# Mutating a nanobody against a Flavobacteriales N-acetyltransferase domain protein

The target was an N-acetyltransferase domain-containing protein from Flavobacteriales.

Target sequence: MIYLRNLTIDDFDYLNSVENNKSFWKYSYQNKNYSKEDLIKFIYDSQLPLEQTNQIRFVICKTETDEPLGFIDLFEINFTKSQAGISILISNSENRSRGYGKLSVKKICEYARKELKIKNLYCNISIDNILSLNFFKSVGFKEISKNNNLYVSSIDNHQESIIQMKCI

Starting nanobody, numbered sequentially along the chain: QVQLQESGGGLVQPGGSLRLSCAASGFTLSKHPLRWYRQAPGEEREFVAFINDILDDTNYADSVKGRFTISRDNGKNTLYLQMNSLKPEDTAVYFCVALLSPREASWGQGTQVTVSS

Co-folded model of the target and the binder:
Amino acid sequence: MIYLRNLTIDDFDYLNSVENNKSFWKYSYQNKNYSKEDLIKFIYDSQLPLEQTNQIRFVICKTETDEPLGFIDLFEINFTKSQAGISILISNSENRSRGYGKLSVKKICEYARKELKIKNLYCNISIDNILSLNFFKSVGFKEISKNNNLYVSSIDNHQESIIQMKCI
Amino acid sequence: QVQLQESGGGLVQPGGSLRLSCAASGFTLSKHPLRWYRQAPGEEREFVAFINDILDDTNYADSVKGRFTISRDNGKNTLYLQMNSLKPEDTAVYFCVALLSPREASWGQGTQVTVSS
Repeated sequence: MIYLRNLTIDDFDYLNSVENNKSFWKYSYQNKNYSKEDLIKFIYDSQLPLEQTNQIRFVICKTETDEPLGFIDLFEINFTKSQAGISILISNSENRSRGYGKLSVKKICEYARKELKIKNLYCNISIDNILSLNFFKSVGFKEISKNNNLYVSSIDNHQESIIQMKCI
Repeated sequence: QVQLQESGGGLVQPGGSLRLSCAASGFTLSKHPLRWYRQAPGEEREFVAFINDILDDTNYADSVKGRFTISRDNGKNTLYLQMNSLKPEDTAVYFCVALLSPREASWGQGTQVTVSS
């Protein structure tokens, strides 16, 4: 069982451990550690009105222990187009394949519809990230477009194709 | 100053019902994840029920599913636990808990529930 909660300053150590873990950088633009000041600013910015930032990060937690399991985000929130991007990270490989990701996507989709009136969620996944592609397919997302030769990873300077998927 | 105060415990026969209340002061209950825990003599604290501030979604321990219902009244700043079909194994001190931050929880002092004939 899991729940979602807002990010707070007390999450700094957890956020730092996840964001500065190089094993997660392969499919991101991250190529260096975030400073303490960067992460603190990110946390404080996450507390600004959603209409200013057009993003929100939730912490995924175990209900019984409050153990943080990862993050799930809405980003590029567009109220006029009724759409937002979705991103998820389960921070410990032992917790993957236990249904936490699926439950988290279900909850954030419900939050987007009920609280934000956002109907359309999308994600952008590198074509080489088979685990993420299969995950989003399993939770009801479908490929809607492919964009070739975009820069995806700054770690190895690799150009990759991006698949955009949408939850119907 | 943050405080939680439970009430509504007591002695009840097997199959009976009780409703526990937890009044909060010094903070807004509806802004935090909320729980009931219980502790029987000589046992560790046991999770009972959860209600979230986001979407009001709930979770229950398997031992109480279908018998217990967590809820809150935001106007009264009060958390509830409706306990039906009570069994002797439900005998415990019941605590309400609010998670104020990842590292800070506020606990009530507890209320005794005793289920016996």

All structures and binding changes here were predicted by a computational model, and none was measured.

## The CDR1 arginine and the CDR2 hydrophobic tip

The first mutant combined R35Y and I54S. The binder's R35 had formed a salt bridge with target D66 and a hydrogen bond to the T63 backbone, while I54 had rested against target F58 and Y111. Honestly, this mutant looked like a big step backward in predicted binding, and it could not be placed reliably on the target. Losing either the charge or the hydrophobic contact could have been responsible.

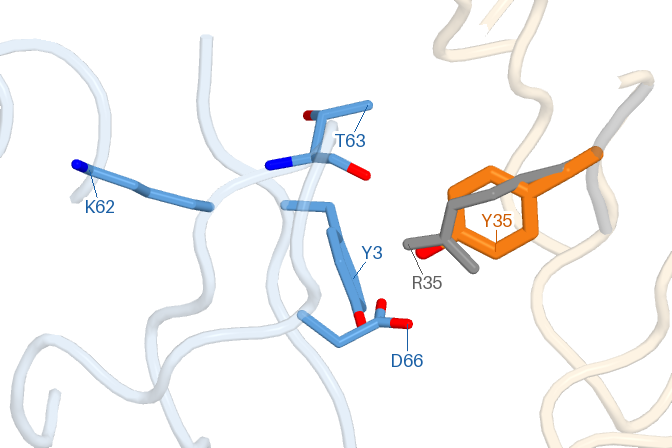
R35Y laid onto the earlier pose, with the old side chain gray, the new one orange, and target Y3, K62, T63 and D66 blue. Here and below, any dashes link polar atoms that lie close in one sampled model; only those that persist from model to model count as bonds in the text.

Next came L55S, at a CDR2 leucine that lay against target helix residues K107, E110 and Y111. Benchmarked against the baseline, still the starting design, it ranked lower for predicted binding. No dependable pose emerged, but serine was probably too small and polar to cover that stretch of helix.

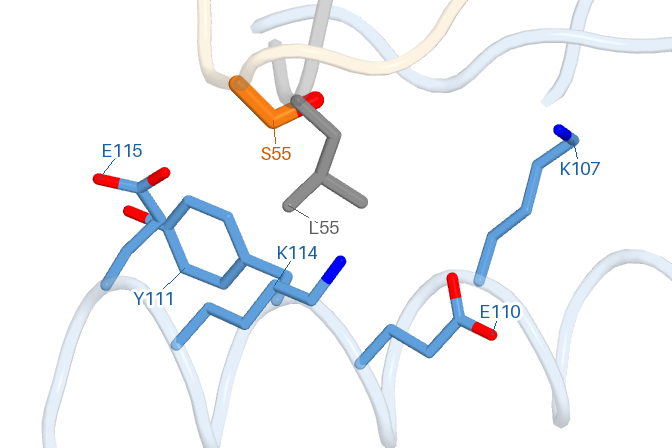
L55S beside target K107, E110, Y111, K114 and E115.

L55G removed the same side chain entirely and came with P102A, at a CDR3 proline that touched target R5 and D10. The prediction suggested a far less potent binder than the baseline, with no clear docking position. Lost helix packing and looser loops were both plausible causes, and their shares could not be separated.

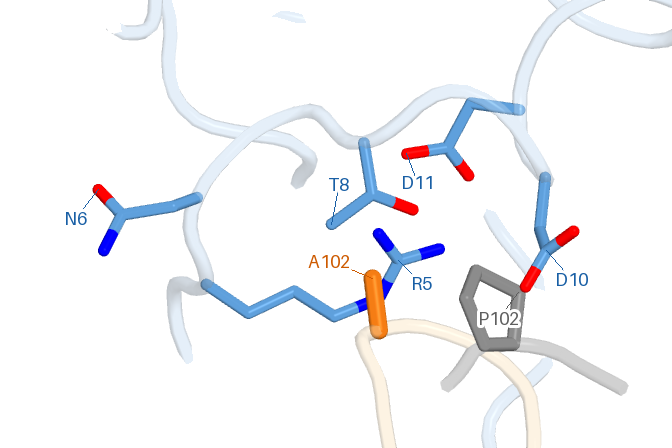
P102A laid onto the earlier pose, near target R5, D10 and D11.

R35Y was then tried alone, replacing the arginine that held target T63 and D66. Frankly, it looked like another large predicted setback, and its placement was again uncertain. This mutation was therefore damaging even without I54S, presumably because a bulky neutral ring could not replace a positive charge facing an aspartate.

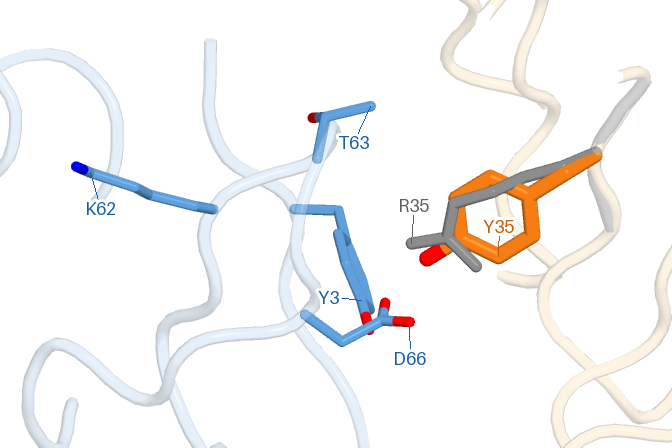
R35Y laid onto the earlier pose, among target Y3, K62, T63 and D66.

## The target's N-terminal strand and nearby helix

N59Q and L99Y arrived together. In CDR2, N59 had touched target M1 and T63 and hydrogen-bonded to the latter, and in CDR3, L99 had leaned on target D66. Against the baseline, this mutant ranked higher for predicted binding, and both mutations were carried forward.

Q59 kept the old contacts and added a hydrogen bond to the backbone of target I2, while Y99 stayed against D66. Elsewhere, binder N52 lost its packing against target Y3, and S101 its hydrogen bond to target D10. Glutamine's extra reach may have helped, but so may the tyrosine.

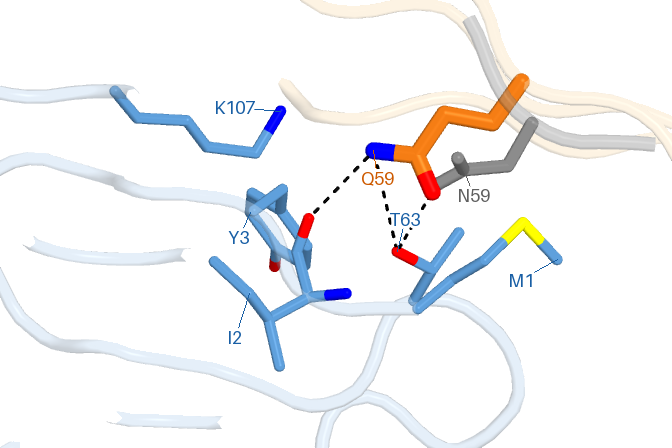
N59Q with target M1, I2, Y3 and T63.

The following mutant paired L55G with the reversion Q59N, changing the leucine on the target helix and the glutamine that reached target M1, I2 and T63. The model suggested that this would leave the binder much less potent than the new baseline, and it offered no trustworthy pose. That fitted a need for bulk at position 55, although shortening residue 59 could also have contributed.

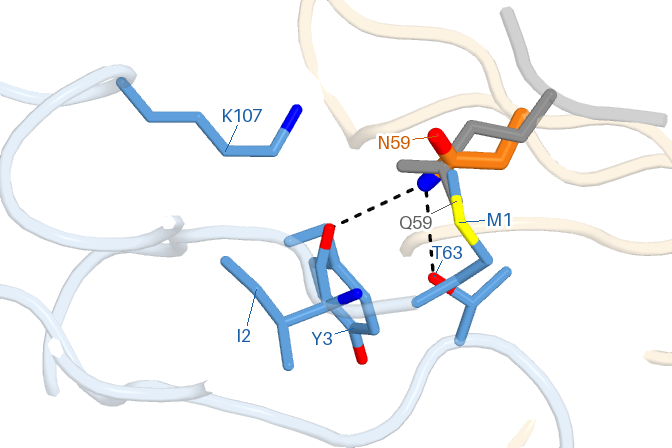
Q59N with target M1, I2, Y3 and T63.

F50V changed only the CDR2 phenylalanine that sat against target Y3 and T63. Honestly, it looked like a major step backward in the prediction, with no settled binding mode. Valine is hydrophobic too, so the size or flat shape of the ring probably mattered.

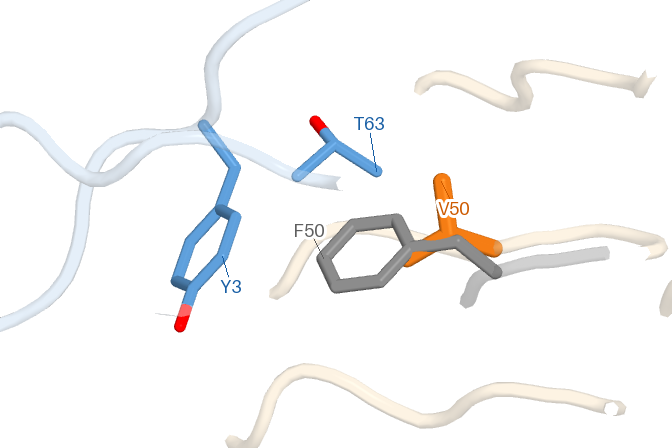
F50V next to target Y3 and T63.

F50A replaced the same ring, alongside L100P at a CDR3 leucine that only grazed target D10. Compared with the baseline, the pair ranked far lower for computed binding and could not be docked convincingly. Losing the ring was a likely cause given F50V, though proline might also have distorted CDR3.

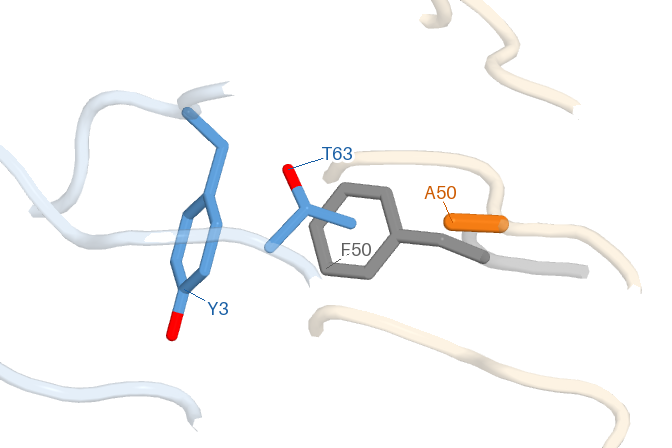
F50A next to target Y3 and T63.

I54W enlarged a CDR2 residue that, in this baseline, contacted target R5, F58 and Y111. The binder was predicted to be about as potent as before, so I54 stayed. The tryptophan kept target F58 and Y111 and traded R5 for L4 and K107. Binder L55 exchanged target K107 for K114 and E115, and N52 lost its hydrogen bond to the target L4 backbone. The gains and losses may simply have cancelled.

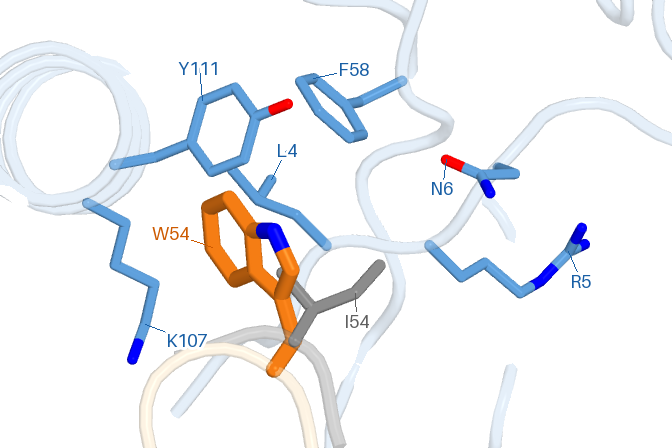
I54W among target L4, R5, F58, K107 and Y111.

## The acidic patches at target D66 and D10

R35Q and P102R changed the binder arginine that engaged target T63 and D66 and the proline resting on target D10. On balance, this mutant looked like a step backward in modelled binding. Q35 kept the hydrogen bond to the T63 backbone but lost the salt bridge, and R102 lay against target Y14 and P68 instead of D10. The missing charge at 35 was a reasonable suspect, as was the loss of the proline contact.

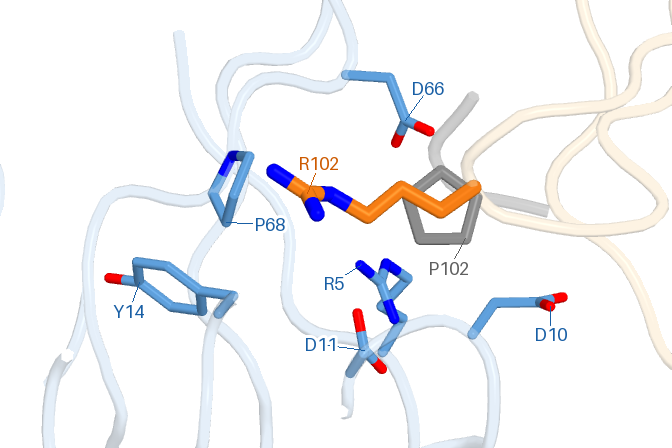
P102R with target D10, D11, Y14 and P68.

R35K and R103K swapped arginine for lysine at the CDR1 position facing target T63 and D66 and at a CDR3 position that just brushed target D13. Benchmarked against the baseline, the mutant ranked higher for predicted binding, and both lysines were kept.

K35 preserved the salt bridge and backbone hydrogen bond, and K103 settled against target D10. Binder Y99 gained a hydrogen bond to target D66, N52 recovered its packing on target Y3, and S101 its bond to D10, while L55 left target K107. Lysine may have let its neighbours fit better while retaining the charge, but neither swap was tested alone.

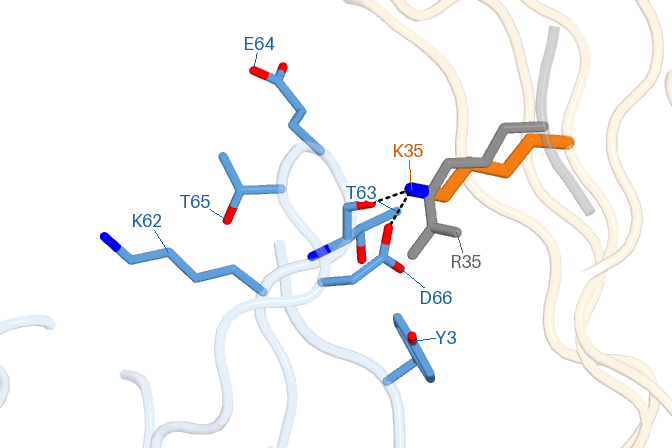
R35K facing target T63, E64, T65 and D66.

S101T added a methyl group to the CDR3 serine that hydrogen-bonded to target D10. The model suggested roughly equal potency, and the baseline kept its serine. Threonine made the same bond, and binder K103 gained a backbone hydrogen bond to D10. Either hydroxyl seemed to serve.

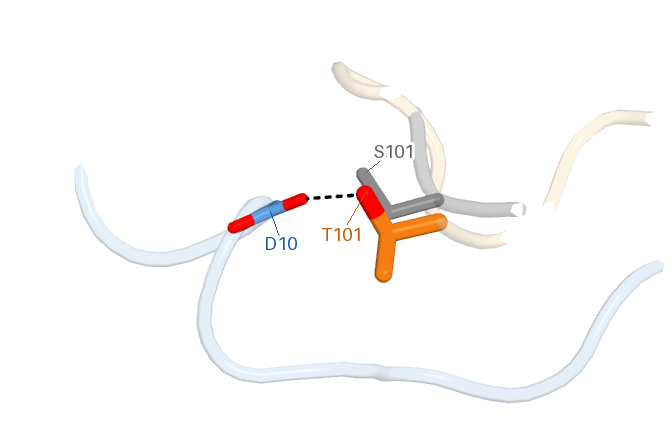
S101T beside target D10.

A105R put a long, positive side chain at a CDR3 position that had no consistent contact with the target. Honestly, it looked like an improvement in predicted binding, and it became the baseline. R105 lay against target D66 and formed a salt bridge with it. Binder K35 added a hydrogen bond to the target E64 backbone, and Y99 moved its hydrogen bond from D66 to target R5, which it now also packed against in place of binder P102. The likeliest explanation was that arginine reached an acidic partner that alanine could not.

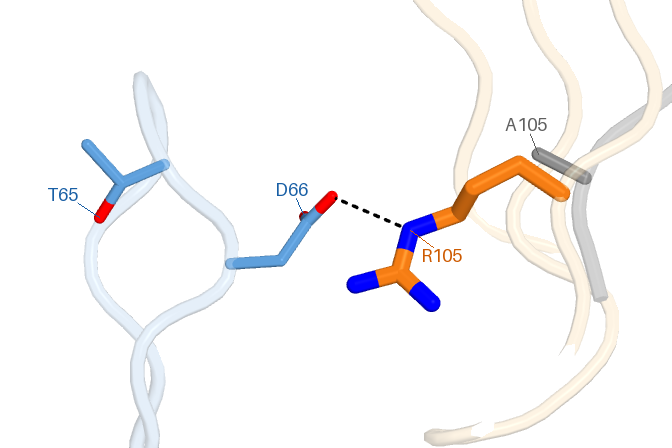
A105R near target T65 and D66.

## Around target Y3

N52L and Y99E came next. Binder N52 had touched target Y3 and hydrogen-bonded to the L4 backbone, while Y99 had bonded to target R5 and rested on R5 and D66. Set against the baseline, the mutant ranked lower for computed binding.

L52 made only glancing contact with the target strand. E99 hydrogen-bonded to target Y3 but brought its negative charge close to D66. Binder K103 gained a salt bridge with target D13, whereas I54 lost target Y111 and S101 lost its bond to D10. Charge repulsion and the missing backbone bond were both plausible reasons.

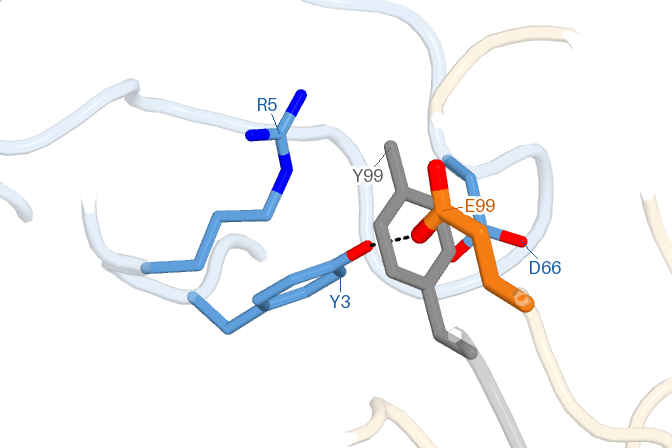
Y99E among target Y3, R5 and D66.

P33Y and F50R altered the CDR1 proline that touched target Y3 and the CDR2 ring that covered Y3 and T63. The pair was predicted to make the binder far less potent than the baseline. With no reliable pose, the contacts could not say why, though tyrosine may have crowded the site and arginine may have put a charge where a nonpolar ring fitted.

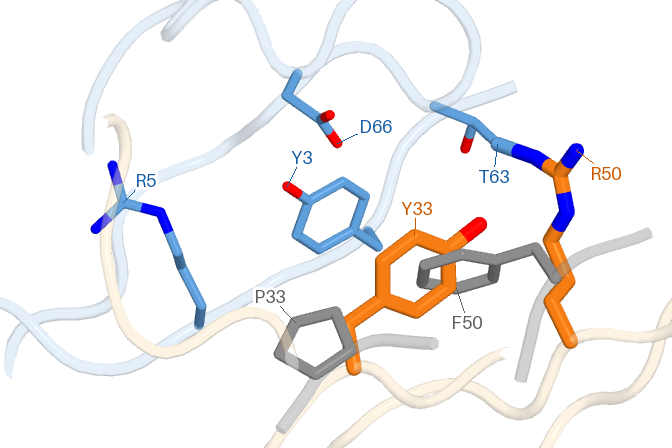
F50R and P33Y around target Y3, R5, T63 and D66.

## The interface as a whole

The best design carried R35K, N59Q, L99Y, R103K and A105R. It ranked far above the start for predicted binding, with moderate confidence in its modelled interface.

Final sequence: QVQLQESGGGLVQPGGSLRLSCAASGFTLSKHPLKWYRQAPGEEREFVAFINDILDDTQYADSVKGRFTISRDNGKNTLYLQMNSLKPEDTAVYFCVAYLSPKERSWGQGTQVTVSS

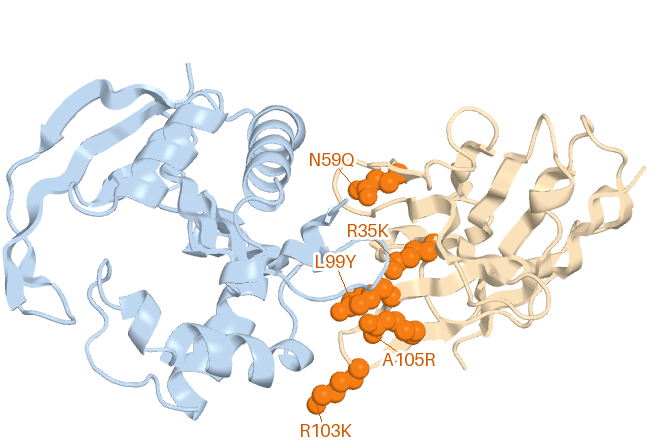
The final complex, with the target pale blue, the binder pale orange, and side chains that differ from the start as orange spheres.

The predictions favored positive charge facing target D66, supplied by binder K35 and R105. They also favored an aromatic ring at binder position 50 against target Y3 and T63, and hydrophobic bulk at 54 and 55 around target Y111, although tryptophan at 54 added nothing. The best design held the target backbone through K35, Y37, N52 and Q59, and paired D57 with target K107. Its Y99 met target R5, while P102 and a small hydroxyl residue at 101 met target D10.

The clearest things to avoid, by these predictions, were tyrosine at binder position 35 and smaller side chains at 50 or 55. A neutral glutamine at 35, an acid at 99, leucine at 52 and replacement of P33 or P102 also looked unfavorable, but that evidence came only from paired mutations.